# Side-chain changes in a minibinder designed against Aspergillus eIF5A

The target was eukaryotic translation initiation factor 5A (eIF5A) from Aspergillus, a conserved protein that assists the ribosome. The site comprised several strands, their adjoining loops and a short helical stretch, and was faced by two helices of a 64-residue binder.

Target sequence: MPTRYSAGHGEYFPRSEDRKENDHTFDEENAVKPVTWSEKSSDLRKNAYIIIEGRPCKVVDISVEESRAMTQVKGVDIFTGRQLEMEFLPDHSVDIPAVRCLEYQLINVDEGFLNLVTQDWVAKDDVKVPVGDIGNQITSDFDAGKDVLVTVVSAMGEEAAVGCKESQKVHKVSYLT

Starting binder sequence: PNSDFFRNILKEVRKYMYKFYREMFRKLREIPDLSESDKEEIGENILKRMKKFDKMFKKFLKEL

Computed backbone of the complex, before any changes:
Amino acid sequence: MPTRYSAGHGEYFPRSEDRKENDHTFDEENAVKPVTWSEKSSDLRKNAYIIIEGRPCKVVDISVEESRAMTQVKGVDIFTGRQLEMEFLPDHSVDIPAVRCLEYQLINVDEGFLNLVTQDWVAKDDVKVPVGDIGNQITSDFDAGKDVLVTVVSAMGEEAAVGCKESQKVHKVSYLT
Amino acid sequence: PNSDFFRNILKEVRKYMYKFYREMFRKLREIPDLSESDKEEIGENILKRMKKFDKMFKKFLKEL
């Protein structure tokens, strides 16, 4: 997509400034979110995300071992479900993954792949039908003629379908009020 | 055996129709000077027609 249309300026954008929005047209601190970043362990909370052994994990337990003055964190790998643990000193720097959770409209299932479309009408065809109960539910609901929304989680270059639900007609309700 | 052959042809037709609707979504995104509300309305209409076609297609396959 040409950047001049997305910027709404209507004129040519200088490339040297990354004129996409120039430095002033968007929130600089939040303009580009890194794939990972570091935070102090004292800021870590249950249900937050953390990288353990190179894996994106959701924190399920944080405890302090008083005899060693060490903090223990237990996490669950968001893709595999494997439990992982990490120990650190108070105020240690820990790595945080960017985790995205998006819903897509399912429009077809083709040779083990989900054919999805975004709310911006972008096709996404590279997500595999997950193995197990979720994949069976997606396929069964779709074959039954239901309007299926698929939840896809992305982190650190990995992506998987993790849930589904029947679509609701939110847009049509909005137009009628 | 004739039913299986016809069923396979219909599966291929379904794949082709899906590719056709996917191209319609792509071309919708490429229309210049279309407001976001018009784009959403057209996209929802395309999606609605595709879902109707898919339901009719699945019903036809069940009747084989």
């Amino acid at each position: 997509m040409p950047t001049r249309y997305s910027a709404g300026h209507g004129e040519y954008f200088p490339r040297s400034e990354d004129r996409k929005e120039n430095d002033h047209t968007f929130d600089e601190e939040n303009a580009v979110k890194p794939v990972t970043w570091s935070e102090k362990s004292s800021d870590l909370r249950k249900n937050a995300y953390i990288i353990i052994e190179g894996r994106p994990c959701k924190v399920v337990d944080i405890s302090v071992e008083e005899s060693r003055a060490m903090t223990q964190v237990k996490g669950v790998d968001i893709f595999t479900g494997r439990q992982l643990e990490m120990e650190f000193l108070p105020d240690h720097s820990v790595d945080i993954p960017a985790v995205r959770c998006l819903e897509y409209q399912l429009i077809n299932v083709d040779e083990g792949f989900l054919n999805l479309v975004t709310q911006d009408w972008v096709a996404k065809d590279d997500v595999k039908v997950p193995v197990g109960d979720i994949g069976n539910q997606i396929t069964s609901d779709f074959d039954a003629g239901k309007d299926v929304l698929v939840t896809v989680v992305s982190a650190m270059g990995e992506e998987a379908a993790v849930g589904c639900k029947e679509s609701q007609k939110v847009h049509k309700v909005s137009y009628l009020t | 055996p004739n039913s299986d052959f016809f069923r396979n042809i219909l599966k291929e037709v379904r794949k082709y129709m899906y590719k056709f609707y996917r191209e319609m979504f792509r071309k919708l995104r490429e229309i210049p000077d279309l407001s976001e509300s018009d784009k959403e309305e057209i996209g929802e209409n395309i999606l609605k027609r595709m879902k109707k076609f898919d339901k009719m297609f699945k019903k036809f396959l069940k009747e084989l």

All structures and outcomes were computed from models of the interface, and none was measured. Each variant was built on and compared with the template, the best design up to that point. Below, residues numbered above 100 belong to the target and all others to the binder.

## The target's Phe142 edge and the first binder helix

The Lys58Tyr variant was predicted to lose affinity. Lys58, on the second helix, had rested against target Phe142 and hydrogen-bonded to its backbone. The variant could not be placed reliably, so the cause remained uncertain.

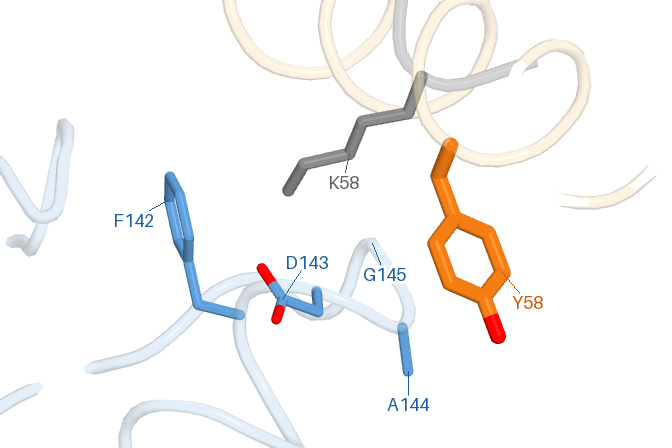
Lys58Tyr beside target Phe142 to Gly145, with the old side chain gray, the new one orange and target residues blue, as in all close-ups. Only one of the repeated predictions is pictured each time, with dashes for its possible hydrogen bonds; the description keeps to bonds found in a majority of the models.

With Glu40Lys/Lys58Leu, the binder was expected to grip much more tightly, and this variant became the template. Position 40 grazed Trp121 before and after, while Leu58 gave up Phe142 and only brushed Asp143 to Gly145. As the binder repositioned, Lys15 lost its salt bridge to Glu111, but Arg14 took over the contacts with Phe142 and paired with Asp143. That new anchor may explain the gain, which could not be assigned to either change alone.

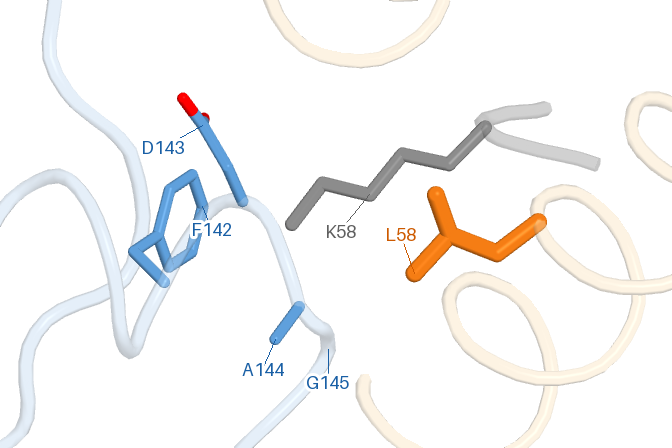
Lys58Leu with target Phe142 to Gly145.

Arg22Met/Arg29Asn, both on the first helix, appeared in the model to bind less strongly. Met22 reached Ile107 and Asn115 but lacked the salt bridge to Asp125, which Arg26 formed instead. Asn29 kept a hydrogen bond to the Trp121 backbone without lying against that residue. The binder also moved, and Arg14 lost Phe142 and Asp143, which possibly outweighed the added nonpolar contact.

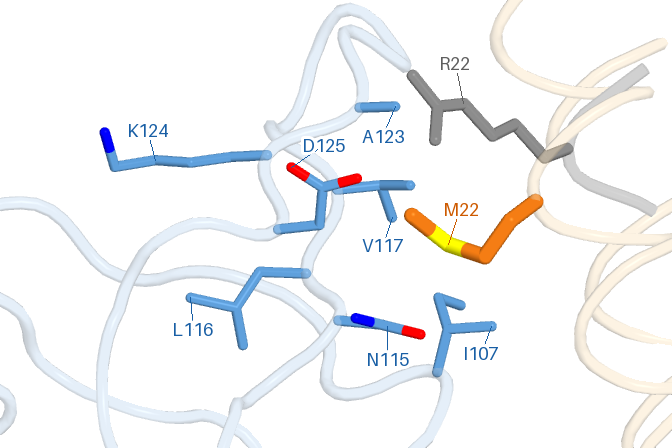
Arg22Met with target Ile107, Asn115, Val117, Ala123 and Asp125.

## Around target Trp121

With Leu47Val, predicted recognition deteriorated sharply. Leu47, on the second helix, had lain against Gln105 and Trp121. No dependable binding mode emerged, but the shorter valine, which also suits helices less well, may have failed to reach them.

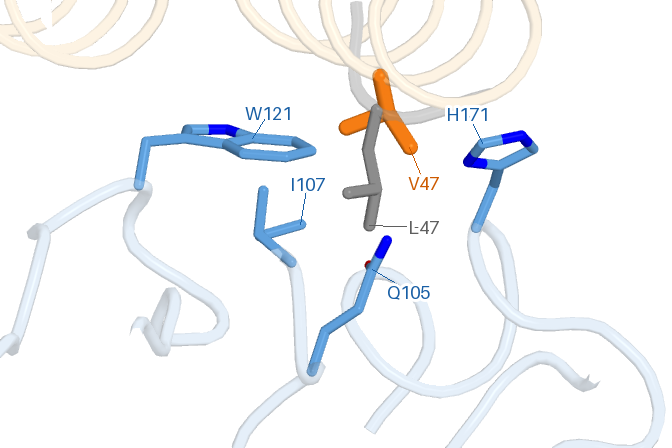
Leu47Val with target Gln105, Ile107, Trp121 and His171.

The Lys40His variant was computed to lose much of its affinity. Both side chains only skimmed Trp121. Arg14 lost its hydrogen bond to the Phe142 backbone, while Lys15 gained contacts with Asp110 and Glu111. These differences did not readily explain so large a loss.

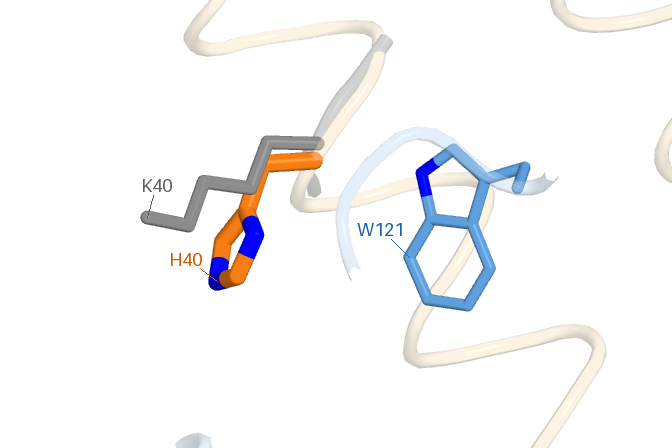
Lys40His with target Trp121.

Once Gly43Ile was made, the modelled grip was far looser. Gly43, on the second helix, had been in faint contact with Trp121. The variant had no trustworthy placement, although a branched side chain plausibly crowded the space that glycine left for the indole ring.

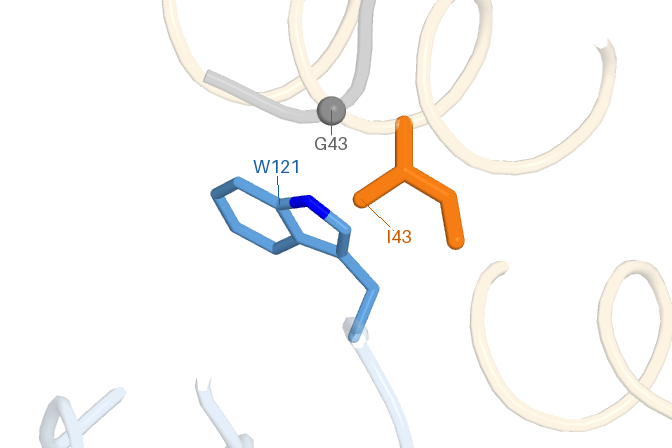
Gly43Ile with target Trp121.

The Leu47Tyr variant seemed, by prediction, to bind more strongly and became the template. Tyrosine kept leucine's contacts, extended to Ile107 and Asp147, and hydrogen-bonded to Gln105 and Asp147. A long ring with a polar tip probably suited this mixed surface, consistent with the result for valine. The binder also resettled: Tyr18 moved from Ile107 to Phe142, Lys19 paired with Asp110, and Arg14 exchanged its Asp143 salt bridge for a backbone hydrogen bond.

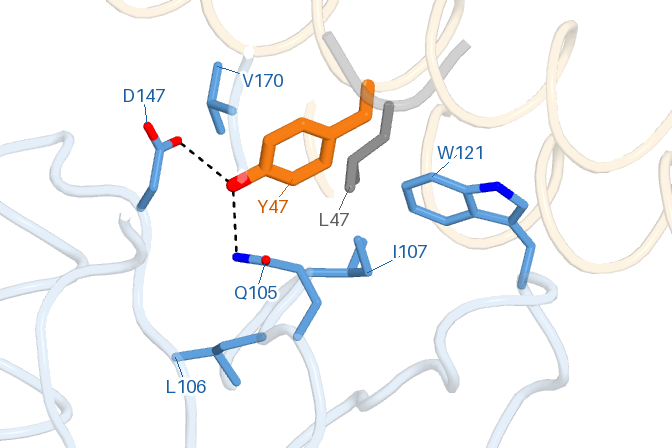
Leu47Tyr with target Gln105, Ile107, Trp121 and Asp147.

With Phe25Ser, recognition was expected to deteriorate greatly. Phe25, on the first helix, had covered Ile107 and Trp121. The complex could not be modelled with confidence, and a small polar serine presumably left that hydrophobic patch unfilled.

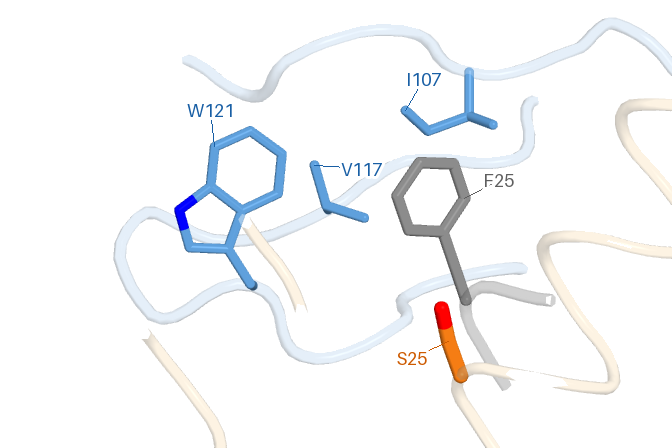
Phe25Ser with target Ile107, Val117 and Trp121.

## The second binder helix and target Asp143 to Asp147

The Lys51Thr/Leu58His variant showed a large predicted loss of affinity and had no reliable placement. Lys51 had hydrogen-bonded to the Lys146 backbone and lain against Asp147, whereas Leu58 was peripheral. Threonine may have been too short for these contacts, but histidine could also have contributed.

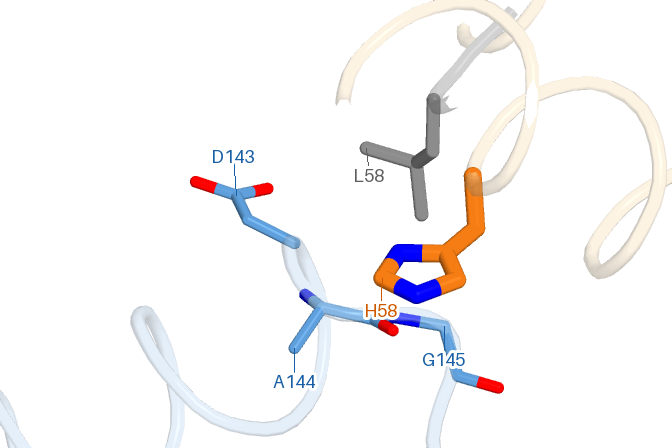
Leu58His with target Asp143, Ala144 and Gly145.

After Lys40Glu/Lys51Leu, the binder was predicted to hold on much more loosely, and its position was uncertain. In the template, Lys40 made a backbone hydrogen bond with Trp121. Leucine could not reproduce the hydrogen bonding of the Lys51 side chain, and both changes removed positive charge near an acidic surface. Their effects were not separated.

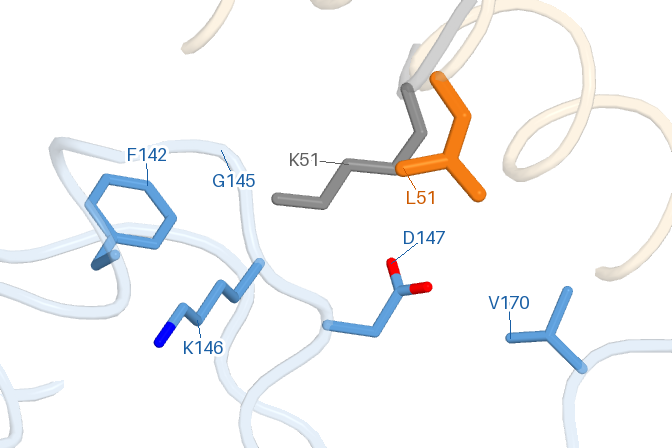
Lys51Leu, laid onto the template's pose, with target Phe142, Gly145, Lys146 and Asp147.

Met50Phe/Leu58Glu appeared to bind far less strongly in the calculations. Phe50 met Ile107 as methionine had, and Glu58 lightly touched Ala144 and Gly145. Hydrogen bonds from Arg14 to Asp143 and from Tyr47 to Asp147 disappeared, as did Arg29's contact with Trp121. Either the rigid ring or an added acid near Asp143 may have disturbed the fit.

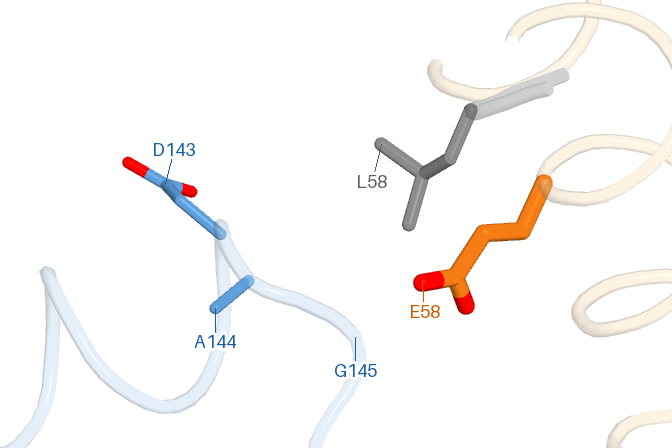
Leu58Glu with target Asp143, Ala144 and Gly145.

## The central strands and their margins

With Arg22Phe, predicted recognition improved, and the variant became the template. Arg22 had contacted Asn115 and formed a salt bridge with Asp125. Phenylalanine gave up that bridge but spread across Ile107, Asn115, Ala123 and Asp125, while Lys51 gained a salt bridge to Asp147. The broad ring probably covered these strands better than arginine. Hydrophobicity alone may not have sufficed, given the earlier methionine variant, although that carried a second change on another template.

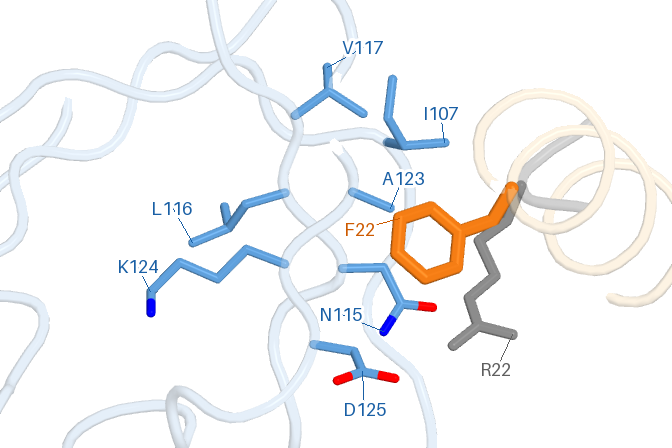
Arg22Phe with target Ile107, Asn115, Ala123 and Asp125.

The Arg29Asn variant was predicted to keep roughly the template's affinity, and was not carried forward. Asparagine retained contact with Val122 but lost arginine's hydrogen bond to the Asp120 backbone, suggesting that this bond contributed little.

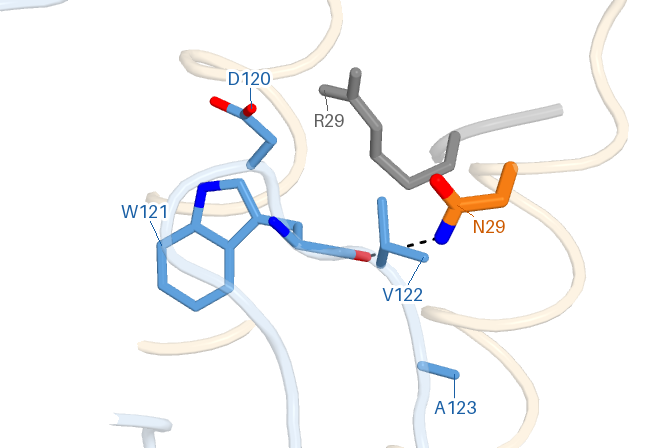
Arg29Asn with target Asp120 to Ala123.

Once Pro32Lys was made, the expected grip was about as tight as before, and the template was kept. Neither residue at this loop position engaged the target consistently. Phe22 gained contact with Val117, without evident benefit.

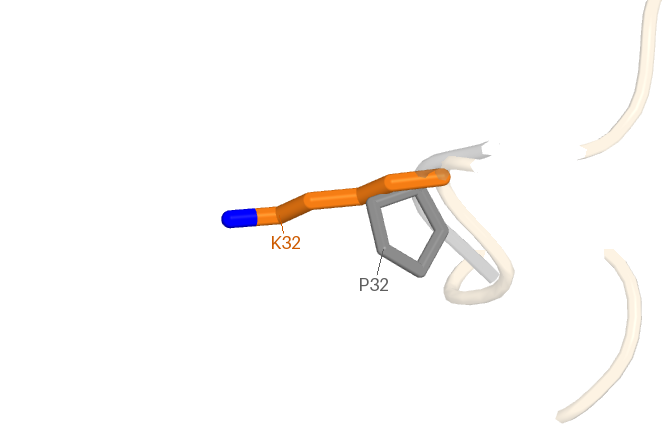
Pro32Lys, with no target residue close enough to be drawn.

The Lys51Arg variant seemed in the model to bind about as strongly as the template, which again stayed. Arginine hydrogen-bonded to the backbone of Gly145 in place of Lys146 and lay against Asp147 without the salt bridge, while Arg14 no longer leaned on Asp143. Unlike threonine and leucine, it preserved a long, positively charged hydrogen-bond donor, which may explain the tolerance.

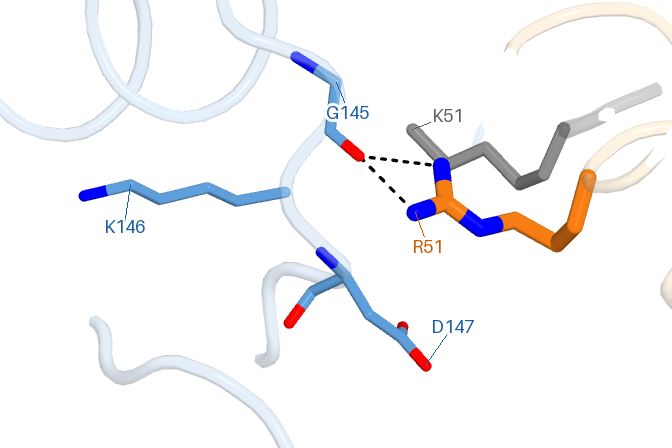
Lys51Arg with target Gly145, Lys146 and Asp147.

With Phe25Lys/Glu44Val, computed recognition deteriorated severely. Phe25 had covered Ile107, Val117 and Trp121, and Glu44, on the second helix, had rested on His171. The binder adopted another orientation, in which Lys25 merely grazed Phe142 and Val44 had no persistent partner. Losing the ring was a likely cause, as with serine, though valine's share was unknown.

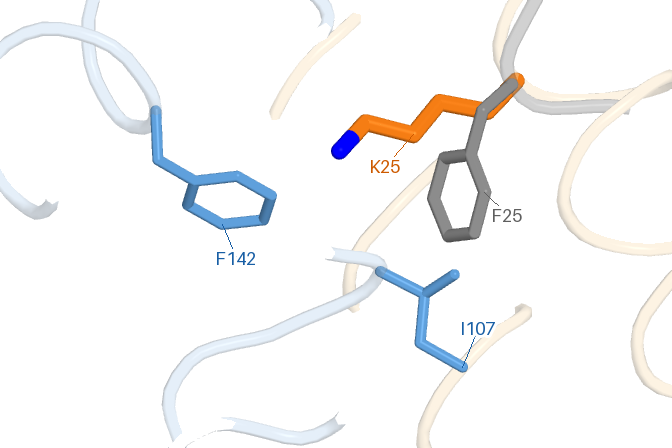
Phe25Lys, with the old binder laid onto the new pose, and target Ile107 and Phe142.

## The resulting interface

The best design carried Arg22Phe/Glu40Lys/Leu47Tyr/Lys58Leu. Its interface was modelled with confidence, and it was predicted to bind far better than the starting binder.

Final binder sequence: PNSDFFRNILKEVRKYMYKFYFEMFRKLREIPDLSESDKKEIGENIYKRMKKFDKMFLKFLKEL

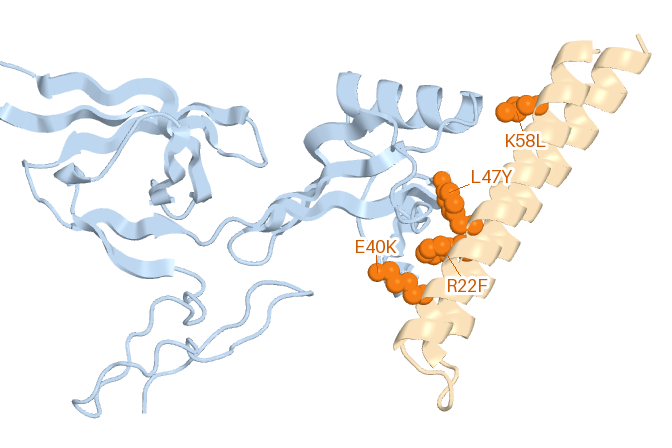
The final complex, with the target pale blue, the binder pale orange and side chains that differ from the start as orange spheres.

The predictions favored an aromatic center over target Ile107, Val117 and Trp121, built from binder Phe22, Phe25 and Tyr47 and supported by Met50. Tyr47 also supplied hydrogen bonds to Gln105 and Asp147. Around this center, they favored lysine at 40 and lysine or arginine at 51. Arg14 and Tyr18 held the Phe142 edge, and Lys19 and Arg26 paired with Asp110 and Asp125, although these four were never varied. Positions 29 and 32 tolerated the changes tried.

The predictions argued against small or charged residues at 25, a shorter side chain at 47, bulk at 43, histidine at 40 and tyrosine at 58. Less certainly, because the changes came in pairs, they disfavored removing the positive charge at 51, placing an acid at 40 or 58, and introducing phenylalanine at 50.